# Reviewing a nanobody against a carboxymuconolactone decarboxylase-like protein

The binder covers a helical surface, rich in acidic side chains, on a carboxymuconolactone decarboxylase-like domain-containing protein from Actinomycetota. Every structure and binding effect described here is computed rather than measured.

Target sequence: MKDVPQPYAVFRARFPQILEKNEELGQLIHDHGGPLDDKTRWLIKLGISAASRHNTGVVTHVARARAAGATEEEIIHALLLVIPTCGFPTFMEAYNQIKSE

Starting nanobody sequence: DVQLQESGGGSVQAGGSLTLSCTASGLTDDLVYAGWYRQAPGKERELIATIFSSGNTPYKDSVQGRFIITRDNTGDNTKSTVTLQMNRLKPEDTAVYYCNTKERSTQKSTWGQGTRVTVSS

A model of the two together, with the target as the first chain:
Amino acid sequence: MKDVPQPYAVFRARFPQILEKNEELGQLIHDHGGPLDDKTRWLIKLGISAASRHNTGVVTHVARARAAGATEEEIIHALLLVIPTCGFPTFMEAYNQIKSE
Amino acid sequence: DVQLQESGGGSVQAGGSLTLSCTASGLTDDLVYAGWYRQAPGKERELIATIFSSGNTPYKDSVQGRFIITRDNTGDNTKSTVTLQMNRLKPEDTAVYYCNTKERSTQKSTWGQGTRVTVSS
């Protein structure tokens, strides 16, 4: 691990309570926000990350969806759903993230 | 790596109480959350209680007011103990109870092996 501070570590040191509340909000919504099962929640989050062009989020959410039992077909389908709203290039950017793994 | 050791399960009559304990060791950072899940025979594992580093403790409606989750935040930064006090137990609380934690810096989620709770009527 490099000794140079990463932006996350710098932010945590500066704003620990903001980070704590943001992490708590995310987990509260994921675990306590409603009846959807874990696989479904991760596939929706994958679509959100792809639509937002958040490439790091795409990679993370694919890994979480797989761990929750999502098939590759389900993962691809979640990404395809991005196209009608956000366009093919946005879909393709997310698709390239999971194929370059 | 984070390791979880659960204890406190067993058999009790309806109306009784049990205390479950989960010791997380090998921590390199604080926990984002710790929580208890349970799995009744033939059912999906369900989240019943969470404790966040802020101290916020959301509960599933079916256990609200009967179960109390607490966490030891003192002392050794390499260990943390999470406790579930279960009061006024009902036969429908019969399940295998699992501890789950998420460590902040690694974002790694770890599961315990489970402890069985049986509540007889």

Numbering is sequential along each chain, not by an antibody scheme. Target residues are labelled as such, and all others belong to the binder.

At the start, CDR2 lies along target E20, E24, Q27, L28 and H32, with framework L47 against target D31 and H32. CDR1 and CDR3 both reach target R12 and E23.

## F52Y

If F52Y is tested, it is predicted to come out far behind the starting design. In CDR2, F52 rests against target E24, Q27 and L28, whereas the tyrosine variant has no reliable binding pose. The only addition is a hydroxyl, which suggests that this site lacks room or a partner for it. F52 stays.

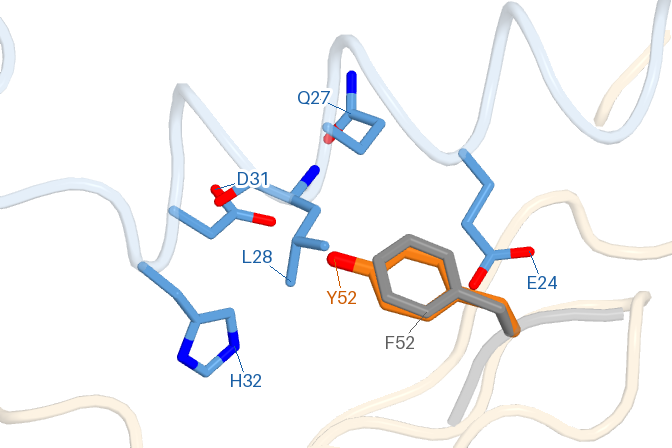
F52Y is shown with the old side chain gray, the new one orange, and target E24, Q27, L28, D31 and H32 blue. Throughout, dashed lines are the polar contacts of just the one model drawn; a bond that most other predictions lack is treated as absent in the text.

## D29F

In terms of predicted binding, D29F is neither a clear gain nor a loss. This CDR1 substitution gives up a salt bridge to target R12, and the ring finds no lasting contact. The bridge therefore seems dispensable, but the starting design stands.

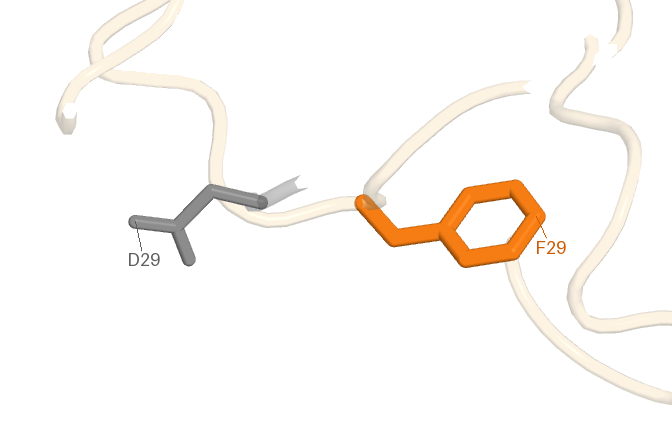
D29F is shown with the old binder laid onto the new pose and no target residue close enough to draw.

## F52R+R104H

With F52R+R104H, predicted binding suffers badly. A charged chain replaces the F52 ring, while CDR3 loses the arginine that pairs with target E23. The complex cannot be modelled confidently, so either change could be responsible, and neither is kept.

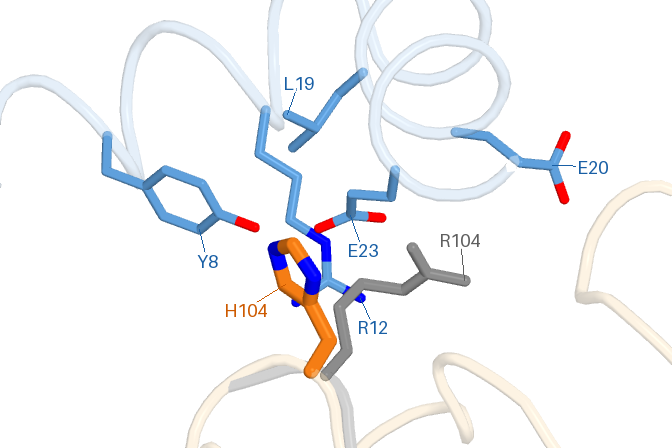
R104H is overlaid on the earlier pose near target Y8, R12, E20 and E23.

## Y33S+F52Y+R104Y

Consider Y33S+F52Y+R104Y, which is expected to worsen binding greatly. It removes the CDR1 ring lying on target Q27 and the charge facing target E23, and no dependable pose emerges. F52Y is damaging alone and could explain the whole result, so this discarded variant says little about the other two substitutions.

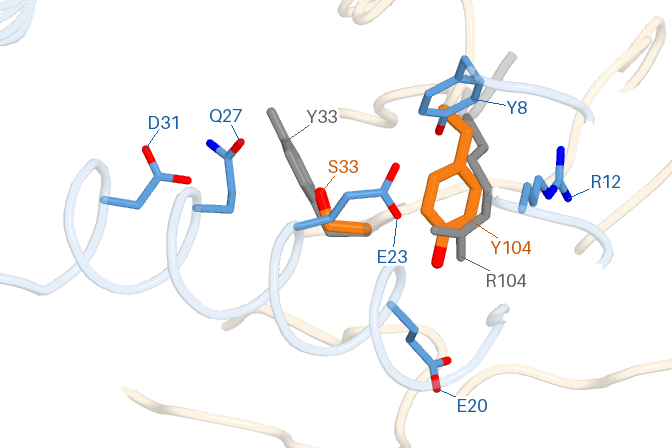
R104Y and Y33S are overlaid on the earlier pose near target R12, E23, Q27 and D31.

## P58K+R104Y

P58K+R104Y leaves the nanobody a much weaker predicted binder, with no convincing placement on the target. P58 in CDR2 nestles against target L28 and H32, where a long, charged lysine plausibly fits poorly, although its effect is not isolated. The starting design remains the best so far.

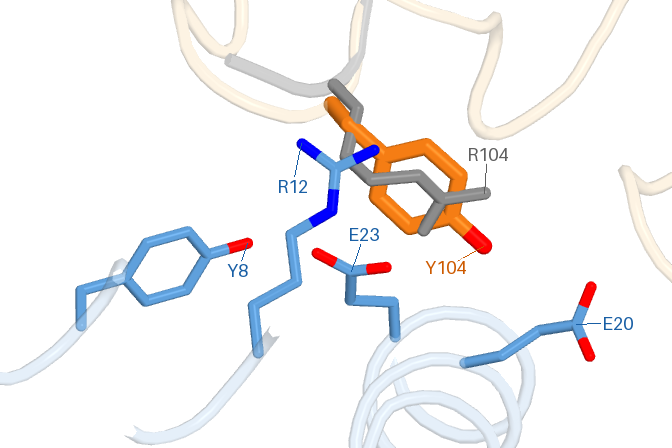
R104Y is overlaid on the earlier pose near target Y8, R12, E20 and E23.

## V32I+S53K+R104Y

If V32I+S53K+R104Y is tested, it is expected to come out ahead of the starting design. I32 in CDR1 keeps valine's contact with target E23, and K53 in CDR2 lies against target E20 where serine made a hydrogen bond. Y104 gives up the salt bridge but still touches target R12 and E23. It also gains a backbone hydrogen bond with target Y8, to which Q107 now bonds as well.

Removing a positive charge beside target R12 may help, but the credit cannot be divided. All three substitutions are carried forward.

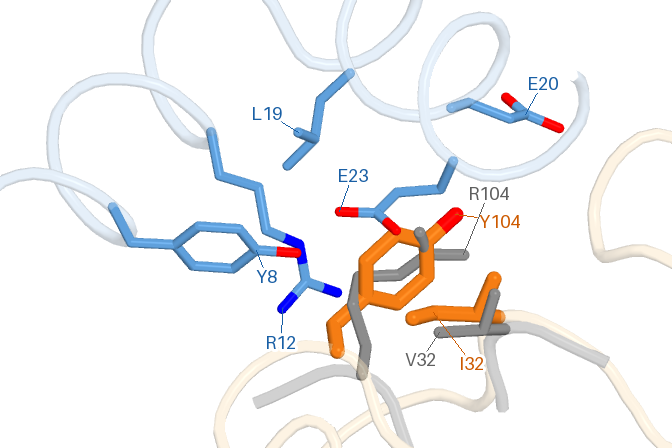
R104Y and V32I are shown with target Y8, R12, L19, E20 and E23.

## Y104E+Q107W

In terms of predicted binding, Y104E+Q107W is a large step backward from the best design so far. Both CDR3 residues that bond to target Y8 are replaced, and the pose becomes uncertain. Glutamate may be repelled by target E23, and tryptophan may be too bulky. Both are dropped.

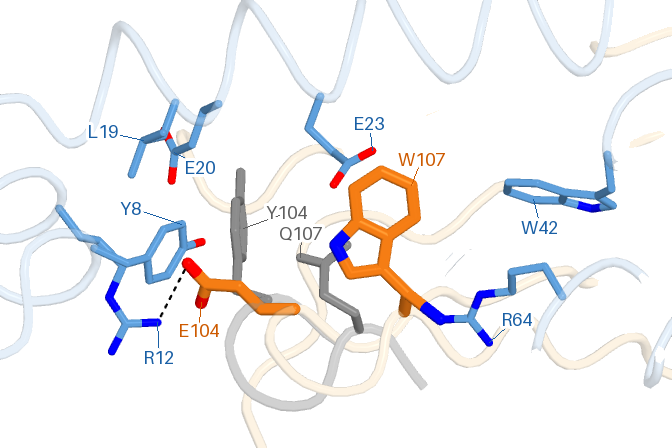
Y104E and Q107W are shown with target Y8, R12, E23, W42 and R64.

## I32Y+Y104P

As for I32Y+Y104P, predicted binding is essentially unaffected. Y32 adds hydrogen bonds to the backbone of target E23 and E24, while P104 only grazes target Y8 and E23. Elsewhere, Y33 and K102 engage target D31, but D29 releases target R12 and Q107 loses its bond to target Y8. The gains and losses appear to cancel, and the pair is not adopted.

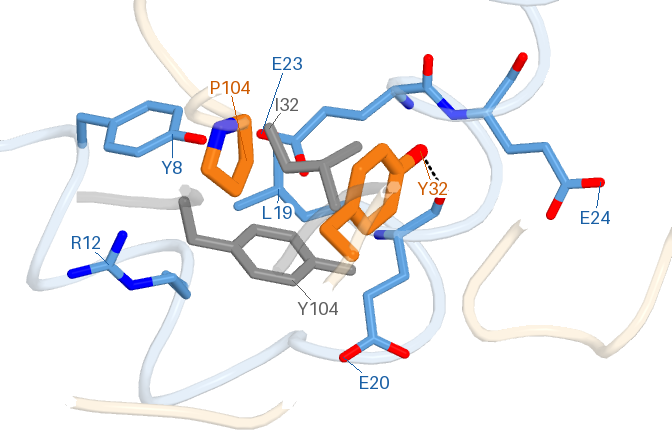
Y104P and I32Y are shown with target Y8, R12, E23 and E24.

## D30Y+F52L

Consider D30Y+F52L, which sharply worsens modelled binding and yields no trustworthy pose. D30 in CDR1 only brushes target R12, whereas F52 sits among target E24, Q27 and L28. Losing that flat ring seems the likelier cause, though the added tyrosine may contribute. Neither change is kept.

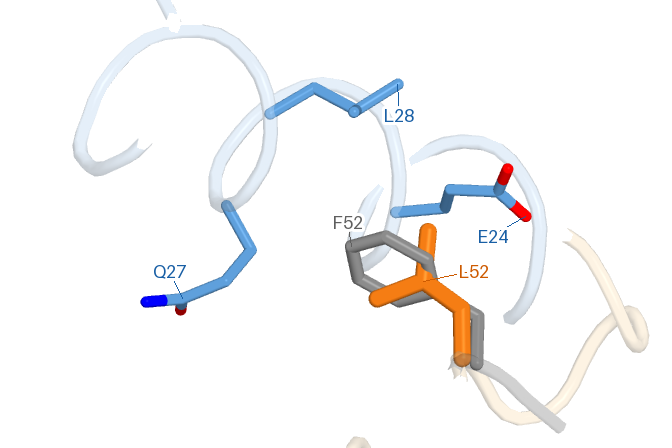
F52L is overlaid on the earlier pose near target E24, Q27 and L28.

## Y33T+Y104F

Y33T+Y104F leaves the predicted binding about as good as that of the best design so far. The smaller T33 still touches target Q27, hinting that a ring is unnecessary there. F104 lies against target R12, L19 and E20. The hydrogen bonds from positions 104 and 107 to target Y8 disappear, perhaps offset by a new salt bridge from K53 to target E20. The pair is set aside.

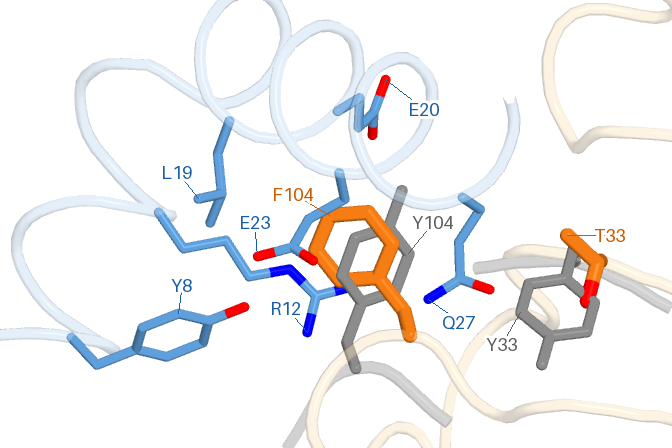
Y104F and Y33T are shown with target Y8, R12, L19, E20 and Q27.

## F52L+S54T+P58S

If F52L+S54T+P58S is tested, it is predicted to fall far behind the best design so far. S54 hydrogen-bonds to target E20 and E24, while F52 and P58 share target L28. Altering all three leaves no credible pose, possibly because CDR2 no longer fits the helix. The variant is discarded.

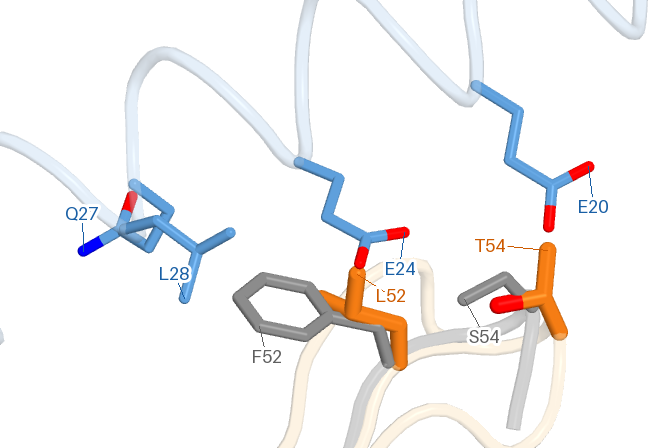
F52L and S54T are overlaid on the earlier pose near target E20, E24, Q27 and L28.

## D29N+F52Y+N56R

In terms of computed binding, D29N+F52Y+N56R is a major step backward. It removes the charge paired with target R12 and the CDR2 amide bonded to target E24. Arginine might seem suited to that glutamate, but no reliable pose supports the idea. F52Y may again be enough to explain the loss, and nothing is carried forward.

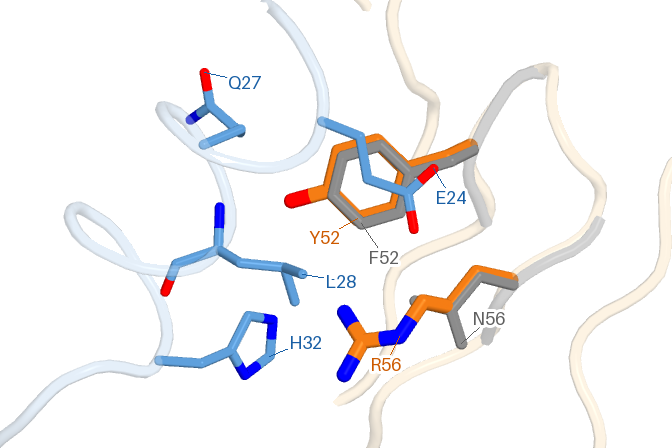
F52Y and N56R are overlaid on the earlier pose near target E24, Q27, L28 and H32.

## Y33N+N56G+Y104G

With Y33N+N56G+Y104G, predicted binding suffers. The original side chains meet target Q27, target E24, and target R12 and E23, respectively, and the variant cannot be placed with confidence. The glycines remove contact surface and may also loosen CDR2 and CDR3. The best design so far is unchanged.

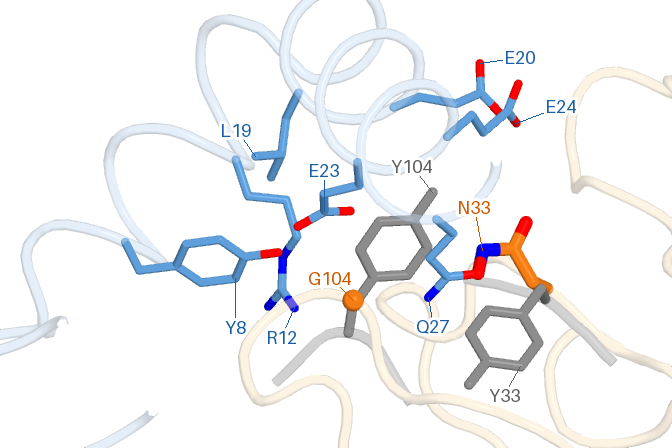
Y104G and Y33N are shown with target Y8, R12, E23, E24 and Q27.

## D29F+T106I

Consider D29F+T106I, which is predicted to improve binding. F29 leans on target R12 in place of the salt bridge, and I106 in CDR3 meets target Y8, where threonine had no consistent contact. The binder also shifts: I32 and K53 gain contacts with target E20, and Y33 bonds to target D31. Meanwhile P58 leaves target L28, and Y104 loses its contacts with target Y8 and R12.

D29F alone is neutral in the starting design, so the new hydrophobic contact at 106 is a tempting explanation, but the background differs and the two may cooperate. Both are carried forward.

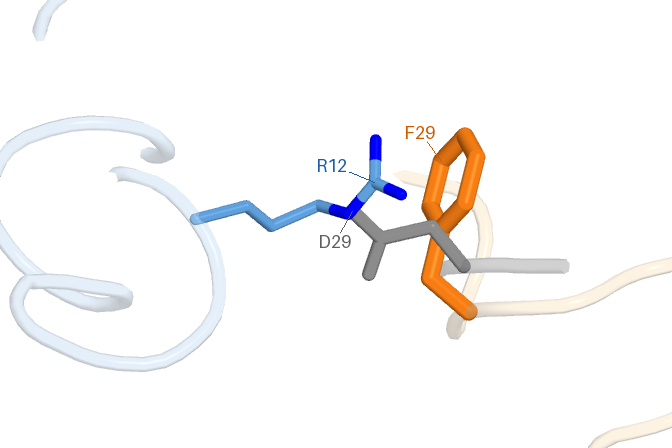
D29F is shown beside target R12, with the old binder laid onto the new pose.

## Y33S

Y33S leaves the nanobody a stronger predicted binder than the best design so far. Tyrosine lies on target Q27 and bonds to target D31, whereas serine hydrogen-bonds directly to target Q27. K102 gains a backbone hydrogen bond with that same residue, and P58 returns to target L28.

The smaller side chain may let the loops settle more comfortably, even though E103 approaches the like-charged target E23, Y104 loses packing against target E23 and G26, and S105 loses its bond to target N22. Y33S is kept.

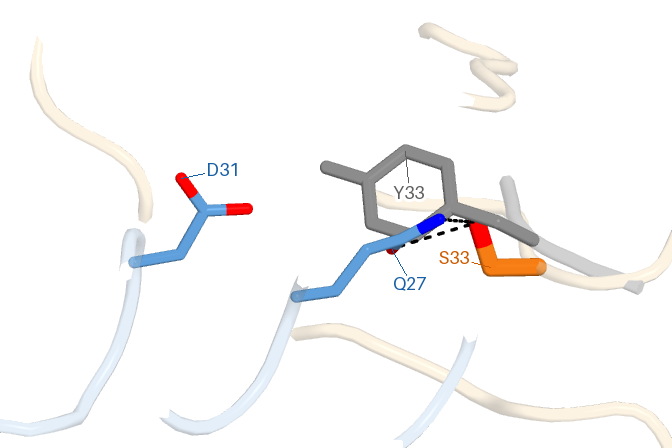
Y33S is shown with target Q27 and D31.

## Y104R+I106T

If the double reversion Y104R+I106T is tested, it is expected to come out far behind the best design so far. By now Y104 sits among target Q27, H30, D31, W42 and R64 and hydrogen-bonds to target D31. Arginine instead pairs with target E23 in a shifted pose. T106 loses target Y8 and only skims target R64, while I32 comes away from target E20 and E23. The restored salt bridge apparently cannot repay so much lost packing, and the reversion is rejected.

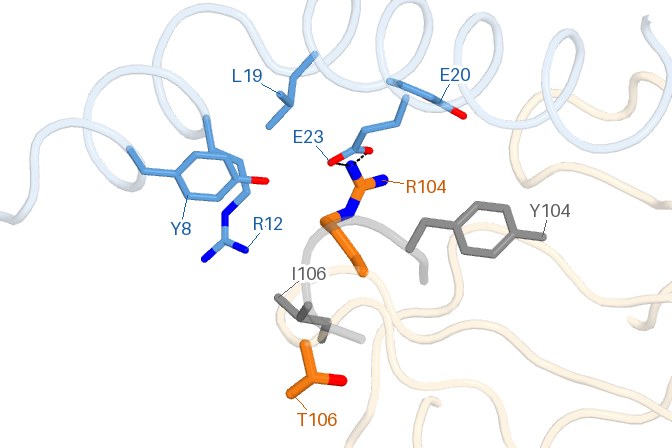
Y104R and I106T are shown near target Y8, R12, E20 and E23, with the old binder laid onto the new pose.

## What this target wants from a binder

The best design overall is D29F+V32I+Y33S+S53K+R104Y+T106I. It is predicted to bind far better than the start, with moderate confidence in its interface.

Final sequence: DVQLQESGGGSVQAGGSLTLSCTASGLTFDLISAGWYRQAPGKERELIATIFKSGNTPYKDSVQGRFIITRDNTGDNTKSTVTLQMNRLKPEDTAVYYCNTKEYSIQKSTWGQGTRVTVSS

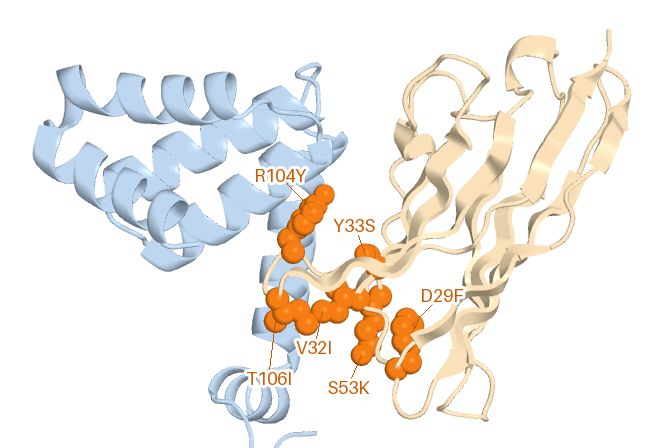
The final complex is shown with the target pale blue, the binder pale orange and the substituted side chains as orange spheres.

The predictions favor an intact CDR2 core: phenylalanine at 52 against target E24, Q27 and L28, proline at 58 beside target L28 and H32, and short hydrogen-bonding side chains at 54 and 56 for target E24. Of these, only position 52 is tested alone. L47 and T50 also contact target H32 but are never varied.

Around that core, they favor a small polar serine at 33 for target Q27, isoleucine at 32 against target E20 and E23, and lysine at 53 for target E20. In CDR3, they favor tyrosine at 104 near target H30 and W42, and a hydrophobic isoleucine at 106 on target Y8. Apart from S33, these choices are supported only in combination, and F29 has no clear contact in the final interface.

The predictions argue against replacing F52, even with tyrosine. Variants that replace P58 or N56, or exchange Y104 for a charged residue, also fare poorly, though always alongside other changes. Acidic as this surface is, close packing and well-placed hydrogen bonds appear to matter more than added positive charge.